Nanobody variants against a VRR-NUC domain-containing protein

Target, a VRR-NUC domain-containing protein: MRTEKDIENYLKKKTKGLCLKFTSPGTIGVPDRIVVMNTGTFFVEVKAPGKKPRPSQVAMHKKIKEAGQHVWVVDSYESVDMALKEMENWV

Starting nanobody, with residues numbered sequentially along each chain: QVQLQESGGGLVQAGGSLRLSCTTSGFTISFSVISWFRQAPGEEREFVGAIDSVVDSIDYADSVKGRFTISRDNAKNTFYLQMNSLKTEDTAVYYCAKVFGSIDPRPPGRASYWGQGTQVTVSS

Modelled complex:
Amino acid sequence: MRTEKDIENYLKKKTKGLCLKFTSPGTIGVPDRIVVMNTGTFFVEVKAPGKKPRPSQVAMHKKIKEAGQHVWVVDSYESVDMALKEMENWV
Amino acid sequence: QVQLQESGGGLVQAGGSLRLSCTTSGFTISFSVISWFRQAPGEEREFVGAIDSVVDSIDYADSVKGRFTISRDNAKNTFYLQMNSLKTEDTAVYYCAKVFGSIDPRPPGRASYWGQGTQVTVSS
Repeated sequence: MRTEKDIENYLKKKTKGLCLKFTSPGTIGVPDRIVVMNTGTFFVEVKAPGKKPRPSQVAMHKKIKEAGQHVWVVDSYESVDMALKEMENWV
Repeated sequence: QVQLQESGGGLVQAGGSLRLSCTTSGFTISFSVISWFRQAPGEEREFVGAIDSVVDSIDYADSVKGRFTISRDNAKNTFYLQMNSLKTEDTAVYYCAKVFGSIDPRPPGRASYWGQGTQVTVSS
């Protein structure tokens, strides 16, 4: 059925802005994507349907949250739509 | 469609306990931040507590810490607010809300979706 790649492609298609691959050599657990739009810059973790972030990704999410930001986790077209709506209304 | 629905409110005497439920649909609760707020007549909505299900952290307002407990049941898509040692000051309409991707869930402006609320009345 739908794969992690299908979810990622849907996120890229539906983003009103840039949906860039995010990497940080030497740092484990960073989110898969940075979404850049007129309301801000957002981190997104993409998972195959029903899969959860790995422990290293959870640890990194916590560090990002402590630094004042947040990581959206998406695993379906519906969760992508909801995440993008929240980002579009970010103030 | 994202939906949140509170239940379990009622009348209770001071010192008593109640458990509120927040049944959710339309989003993955294990990836979400859910907050409880309350509002007394003529007051603004006041933060009660929040659970961040991604990092498994729970935060409480000082006024309820030690008396209220937030938990979840992922199989039932339900969050709970267990309220013990209730005081007359706890009388309010209680709401659950799905928070935007904010790290500070305390301001009510960070909530993206709200339940309809459930009345809790604590009599002396």

However plausible, the structures and binding effects given here were all computed, not measured.

Trial 1 put proline in place of Gly26 and tyrosine in place of Phe27 in CDR1 of the starting nanobody, which served as the reference. Gly26 had grazed the target's Glu78 and Met82, and Phe27 had rested against Met82. For this pair, the model expected binding to fall. The variant could not be placed reliably on the target. Proline may have restricted the loop, or the added hydroxyl may have suited methionine poorly.

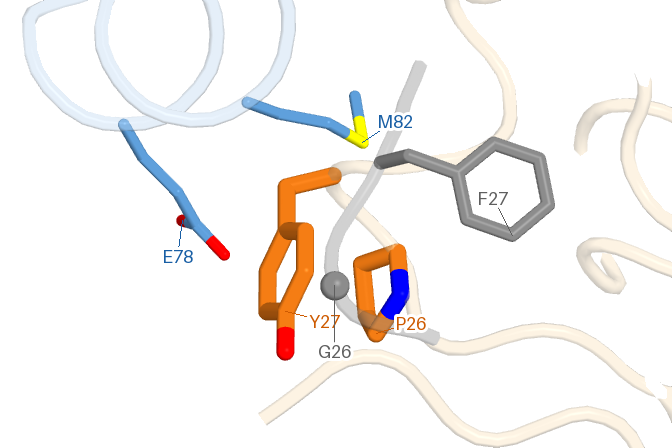
Proline in place of Gly26 and tyrosine in place of Phe27, laid onto the reference pose, with old side chains gray, new ones orange, and target Glu78 and Met82 blue. Each close-up shows one of several predicted models, with close polar atoms joined by dashes; some don't hold up in repeat predictions, and the text doesn't count them.

Trial 2 put leucine in place of Ser102, a CDR3 residue in marginal contact with the target's His70. The prediction marked it as probably a worse binder than the reference. No dependable pose emerged, and the loop, as it then stood, perhaps could not accommodate the larger side chain.

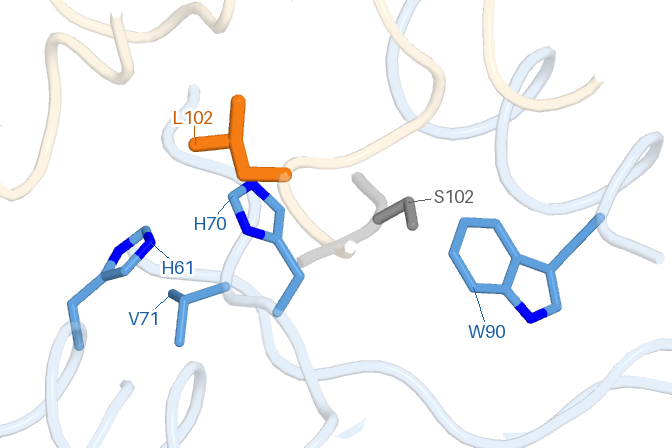
Leucine in place of Ser102, laid onto the reference pose beside target His61, His70, Val71 and Trp90.

Trial 3 made two CDR3 changes, lysine in place of Phe100 and tyrosine in place of Ile103. Phe100 had lain against the target's Glu86, Asn89 and Trp90, and Ile103 against its Lys65, Gly68 and Gln69. Introducing both lowered the predicted affinity. The new contacts were uncertain. Although lysine could in principle pair with Glu86, it removed an aromatic ring beside Trp90, while tyrosine may have crowded the loop.

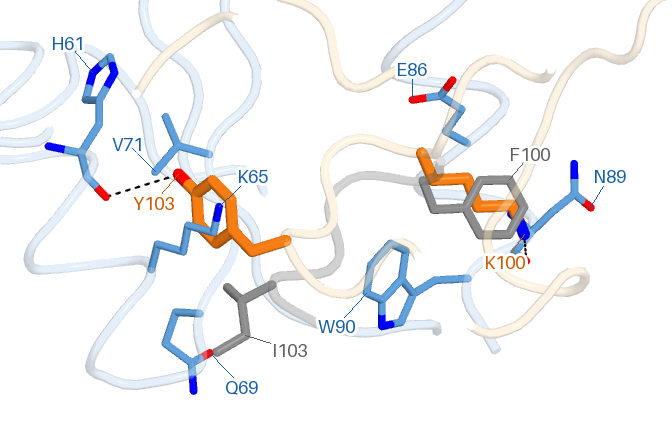
Lysine in place of Phe100 and tyrosine in place of Ile103, with target Lys65, Gln69, Glu86 and Trp90.

Trial 4 put asparagine in place of Gly26 in CDR1 and methionine in place of Arg110 in CDR3. The glycine had just reached target Glu78 and Met82, and the arginine target Trp90 and Val91. Once both were introduced, the nanobody became a weaker binder in the model. With no reliable pose and only light original contacts, the cause remained unclear.

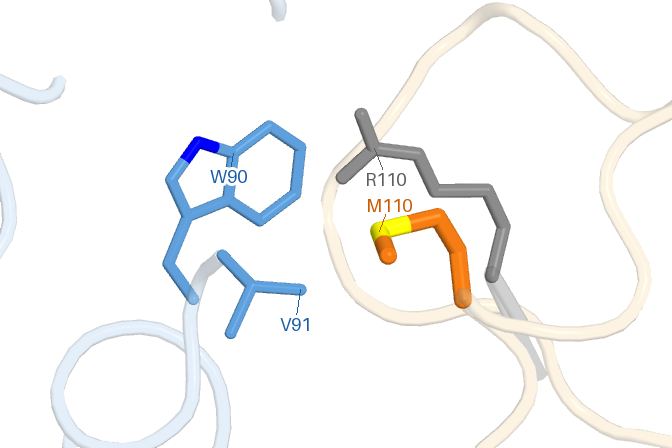
Methionine in place of Arg110, laid onto the reference pose near target Trp90 and Val91.

Trial 5 put tryptophan in place of Ser57 in CDR2 and valine in place of Ser102 in CDR3. These serines had brushed the target's Lys65 and His70, respectively. The predicted change in binding was a decrease, and the pose was unresolved. Two small polar residues had become bulkier and more hydrophobic, and either might have fitted poorly.

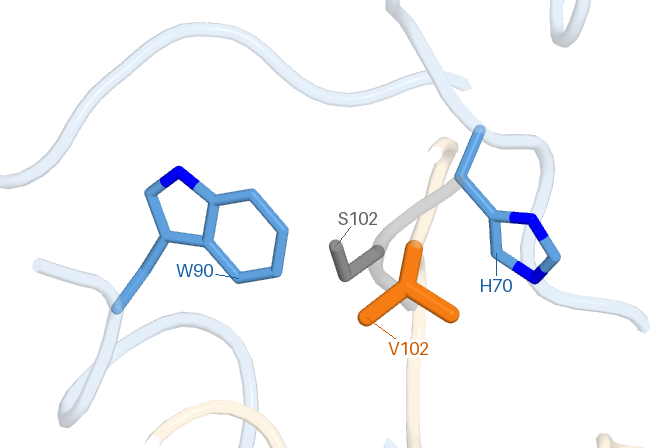
Valine in place of Ser102, laid onto the reference pose near target His70 and Trp90.

Trial 6 put asparagine in place of Phe100, the CDR3 ring that met target Glu86, Asn89 and Trp90. For this single change, the model expected binding to drop. It gave no trustworthy placement. A short polar amide probably could not replace the broad nonpolar face of phenylalanine, a reading that also fitted the earlier lysine variant.

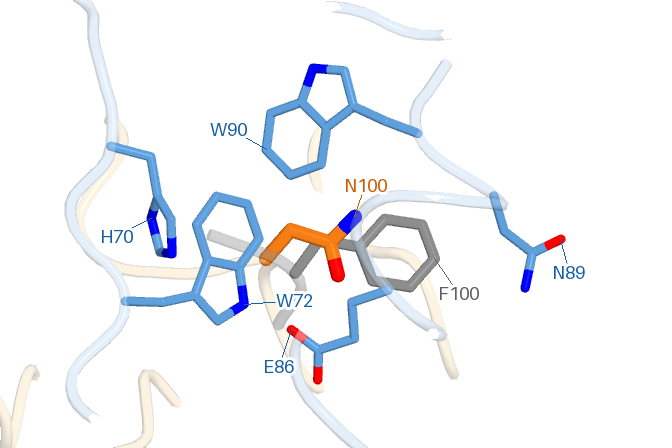
Asparagine in place of Phe100, with target His70, Trp72, Glu86, Asn89 and Trp90.

Trial 7 put histidine in place of Ile103 and tyrosine in place of Ser112, both in CDR3. Ile103 had contacted target Lys65, Gly68 and Gln69, while Ser112 had sat against target Glu86 and hydrogen-bonded to it. The pair was predicted to make a worse binder. Its contacts could not be assigned. Either ring may have been awkward to accommodate, but their effects were not separated.

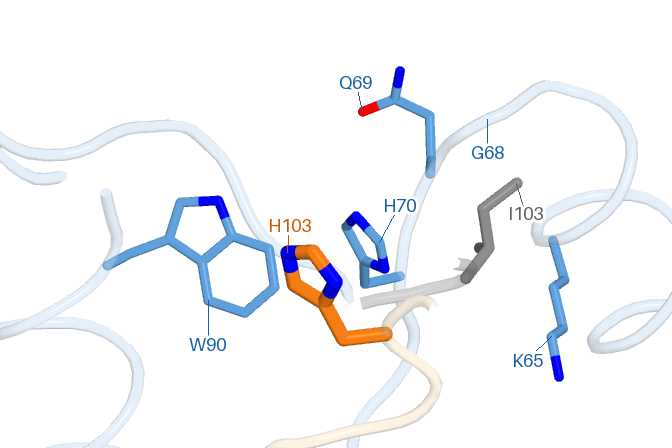
Histidine in place of Ile103, with target Lys65, Gly68, Gln69 and His70.

Trial 8 put histidine in place of Gly26 in CDR1 and arginine in place of Val99 in CDR3. Gly26 had skimmed target Glu78 and Met82, and Val99 had scarcely reached target Glu86. Introducing the two reduced the computed affinity. No firm pose supported a salt bridge from the arginine to Glu86. As neither original residue had much contact to lose, altered loop shape was a possible cause.

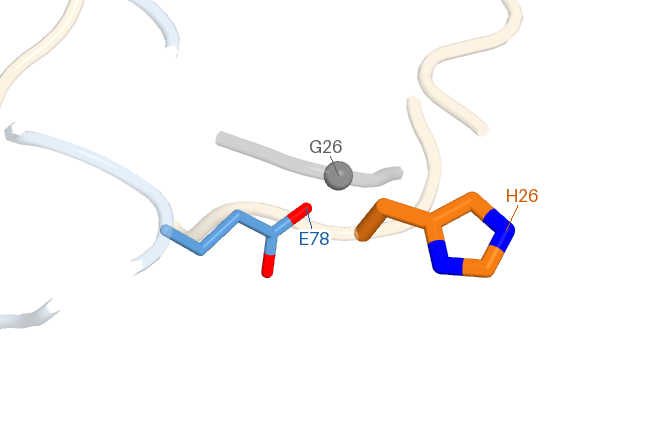
Histidine in place of Gly26, with target Glu78.

Trial 9 put phenylalanine in place of Ser112, removing the CDR3 hydroxyl that bonded to target Glu86. With this change, the nanobody was modelled as neither a tighter nor a weaker binder. The ring lay against target Lys85 and Asn89 instead, and this packing may have offset the lost hydrogen bond. The starting design remained the reference.

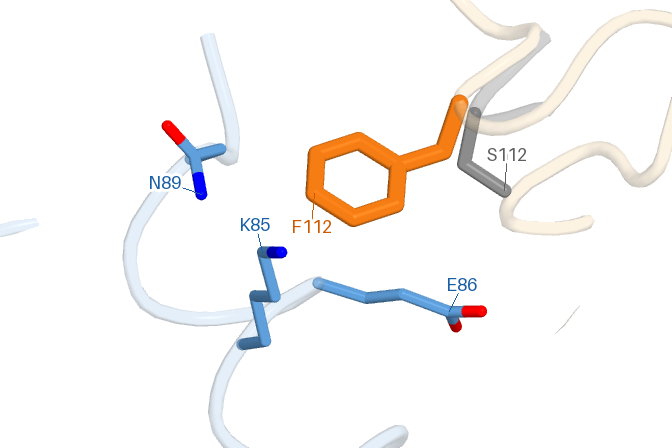
Phenylalanine in place of Ser112, with target Lys85, Glu86 and Asn89.

Trial 10 put leucine in place of Val55 in CDR2 and glycine in place of Ile103 in CDR3. Val55 had rested on the target's helical His61 and Lys62, and Ile103 on its Lys65, Gly68 and Gln69. The predicted change in binding was a large increase, and both changes were carried forward in a new reference.

Leu55 kept only the Lys62 contact, and Gly103 lightly touched target Lys65 and His70. The gains appeared elsewhere, as the binder's Phe100 left target Asn89 and reached Phe42, His70 and Trp72 on the target's strands. Removing the branched side chain at 103 may have let CDR3 settle its phenylalanine among these rings, although a contribution from Leu55 could not be excluded.

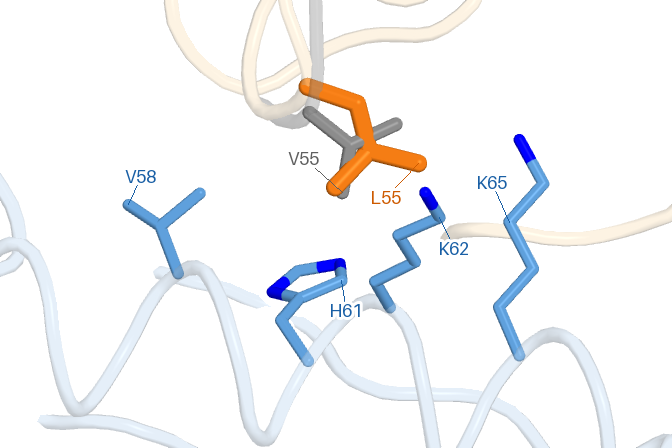
Leucine in place of Val55, with target Val58, His61, Lys62 and Lys65.

Trial 11 put tryptophan in place of Val54 in CDR2 and tyrosine in place of Ser102 in CDR3. In the new reference, both original residues had touched target His61, and Ser102 had also hydrogen-bonded to the backbone of target Val71. For this pair, the model expected binding to fall sharply. No convincing pose remained. Two large rings near the same histidine probably demanded more room than was available.

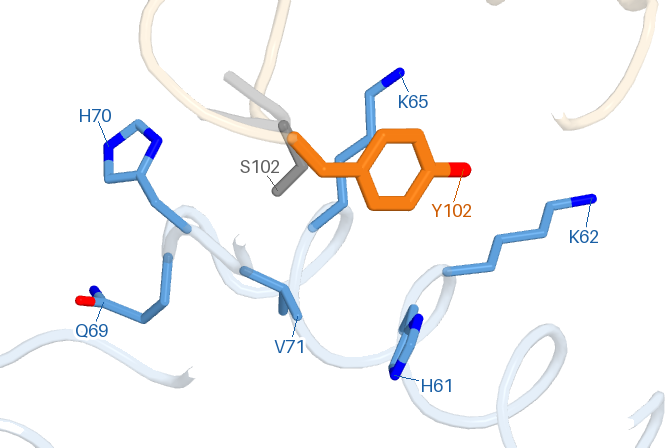
Tyrosine in place of Ser102, with target His61, Lys65, His70 and Val71.

Trial 12 put lysine in place of Gly26 in CDR1 and glutamate in place of Ser112 in CDR3. Gly26 had bordered target Glu78 and Met82, and Ser112 had held its hydrogen bond to target Glu86. The prediction marked the variant as a much worse binder, with no settled placement. Repulsion between the new glutamate and Glu86 was a likely factor, since uncharged phenylalanine had been tolerated there. Losing the flexible glycine may also have mattered.

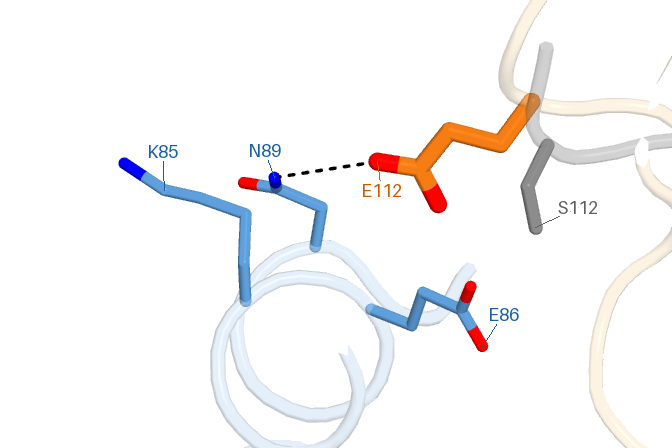
Glutamate in place of Ser112, with target Lys85, Glu86 and Asn89.

Trial 13 put asparagine in place of Ser102, the CDR3 residue that touched target His61 and bonded to the backbone of target Val71. Introducing it raised the predicted affinity, and the variant became the reference. Asn102 retained a hydrogen bond to that backbone, added a backbone-to-backbone one, and nestled against Val71. The binder's Val54 also traded target His61 for Val58. The gain plausibly came from closer pairing of CDR3 with the target strand.

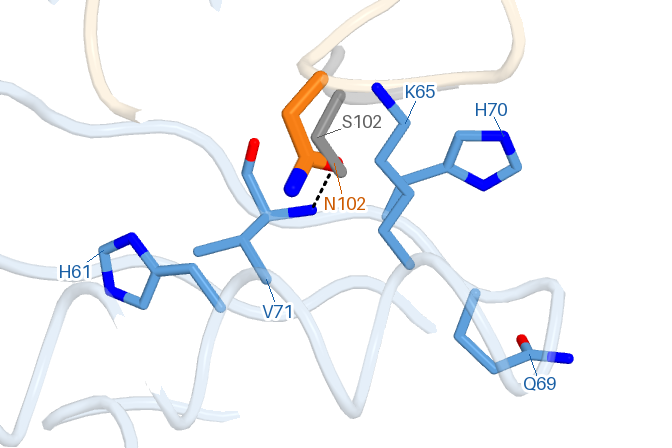
Asparagine in place of Ser102, with target His61, Lys65, His70 and Val71.

Trial 14 put serine in place of Gly101 and threonine in place of Asn102 in CDR3. The Gly101 backbone had hydrogen-bonded to target Glu86, and Asn102 had paired with target Val71. Once both were introduced, the nanobody became a far weaker binder in the model, and its pose was uncertain. A side chain at 101, or threonine's branching close to the backbone, may have distorted the stretch that made these bonds.

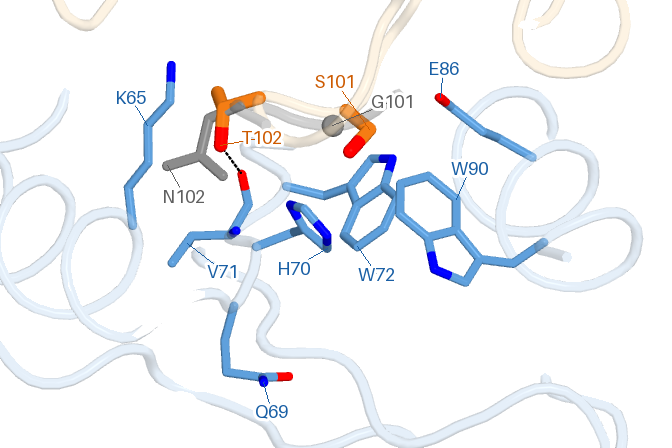
Serine in place of Gly101 and threonine in place of Asn102, with target Val71, Trp72, Glu86 and Trp90.

Trial 15 put histidine in place of Lys98 and tyrosine in place of Asn102, both in CDR3. Lys98 had lain along target Met82 and formed a salt bridge with target Glu86, while Asn102 had bonded to target Val71. The computed change in binding was a large decrease. No new contacts could be trusted. Histidine, shorter and mostly uncharged, probably could not maintain the salt bridge, and tyrosine may again have been too bulky at 102.

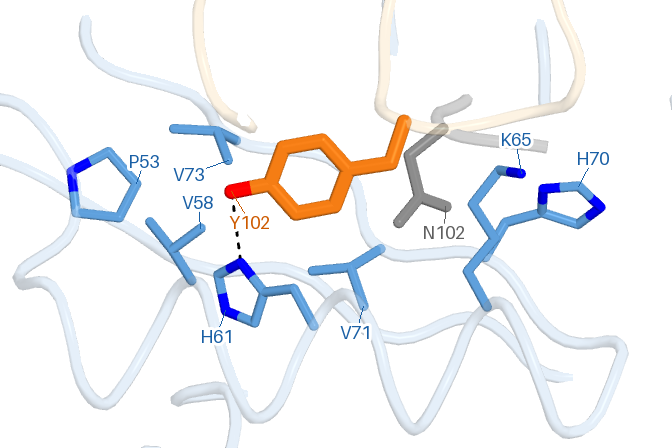
Tyrosine in place of Asn102, with target His61, Lys65, Val71 and Val73.

Trial 16 put leucine in place of Asn102 and serine in place of Arg110 in CDR3. Asn102 had packed and hydrogen-bonded with target Val71, and Arg110 had by then come to rest on target Trp90. For this pair, the model expected binding to rise, and both changes were kept.

Leu102 gave up one hydrogen bond but preserved the backbone pairing and packing with Val71. Ser110 only grazed Trp90, and the binder's Val54 lost its contact with target Val58. Leucine may have suited the nonpolar valine, though the gain could not be assigned to either change alone. Its poorer showing in trial 2 suggested that context mattered, perhaps because its neighbor had then been isoleucine rather than glycine, or because Arg110 was still present.

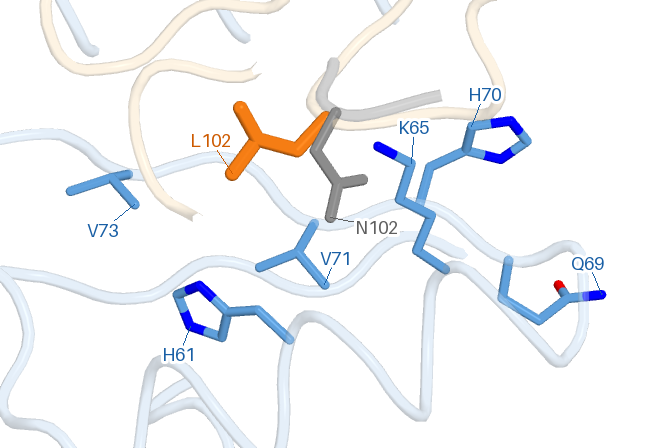
Leucine in place of Asn102, with target His61, His70, Val71 and Val73.

The best design overall came from trial 16 and was predicted to bind far better than the start, with a confidently modelled interface. It carried leucine in place of Val55, leucine in place of Ser102, glycine in place of Ile103 and serine in place of Arg110.

Final sequence: QVQLQESGGGLVQAGGSLRLSCTTSGFTISFSVISWFRQAPGEEREFVGAIDSVLDSIDYADSVKGRFTISRDNAKNTFYLQMNSLKTEDTAVYYCAKVFGLGDPRPPGSASYWGQGTQVTVSS

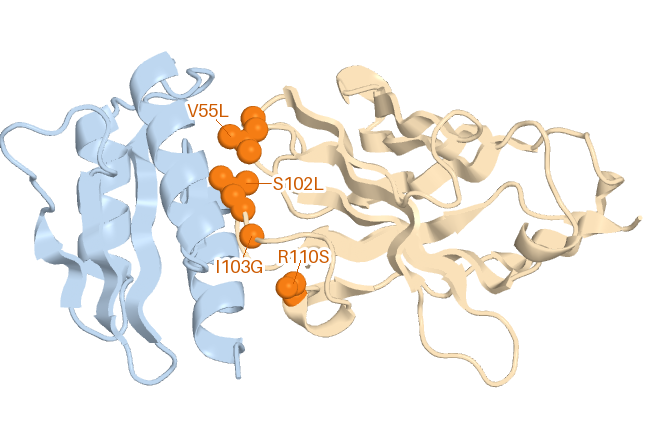
The whole final complex, with the target pale blue, the binder pale orange and the side chains that differ from the start as orange spheres.

The predictions favored an interface centered on binder positions 100 to 103. Position 100 called for an aromatic ring, which sat among target Phe42, His70, Trp72, Glu86, Met87 and Trp90. The binder's Gly101, Leu102 and Gly103 then used their backbones to hydrogen-bond with target Glu86, Val71 and Lys65, respectively. The favored arrangement was a medium-sized asparagine or leucine between two glycines, which probably let the loop approach closely.

Around that core, the favored design matched the target's charges, with binder Lys98 opposite Glu86 and binder Asp52 opposite Lys65. Nonpolar binder residues supplied further packing: Val2 on target Met82, Phe31 on target Lys52, Val73 and Asp75, and Leu55 on target Lys62. Binder position 112 accepted a hydrogen-bonding serine or, in the starting design, phenylalanine.

The predictions argued most directly against a small polar residue at binder position 100, and against leucine at 102 in the otherwise unchanged starting design. On the weaker evidence of paired changes, they also disfavored replacing the binder's Gly26, Lys98 or Gly101, putting rings at 102 or 103, using valine or threonine at 102, and placing a negative charge at 112 beside the target's Glu86.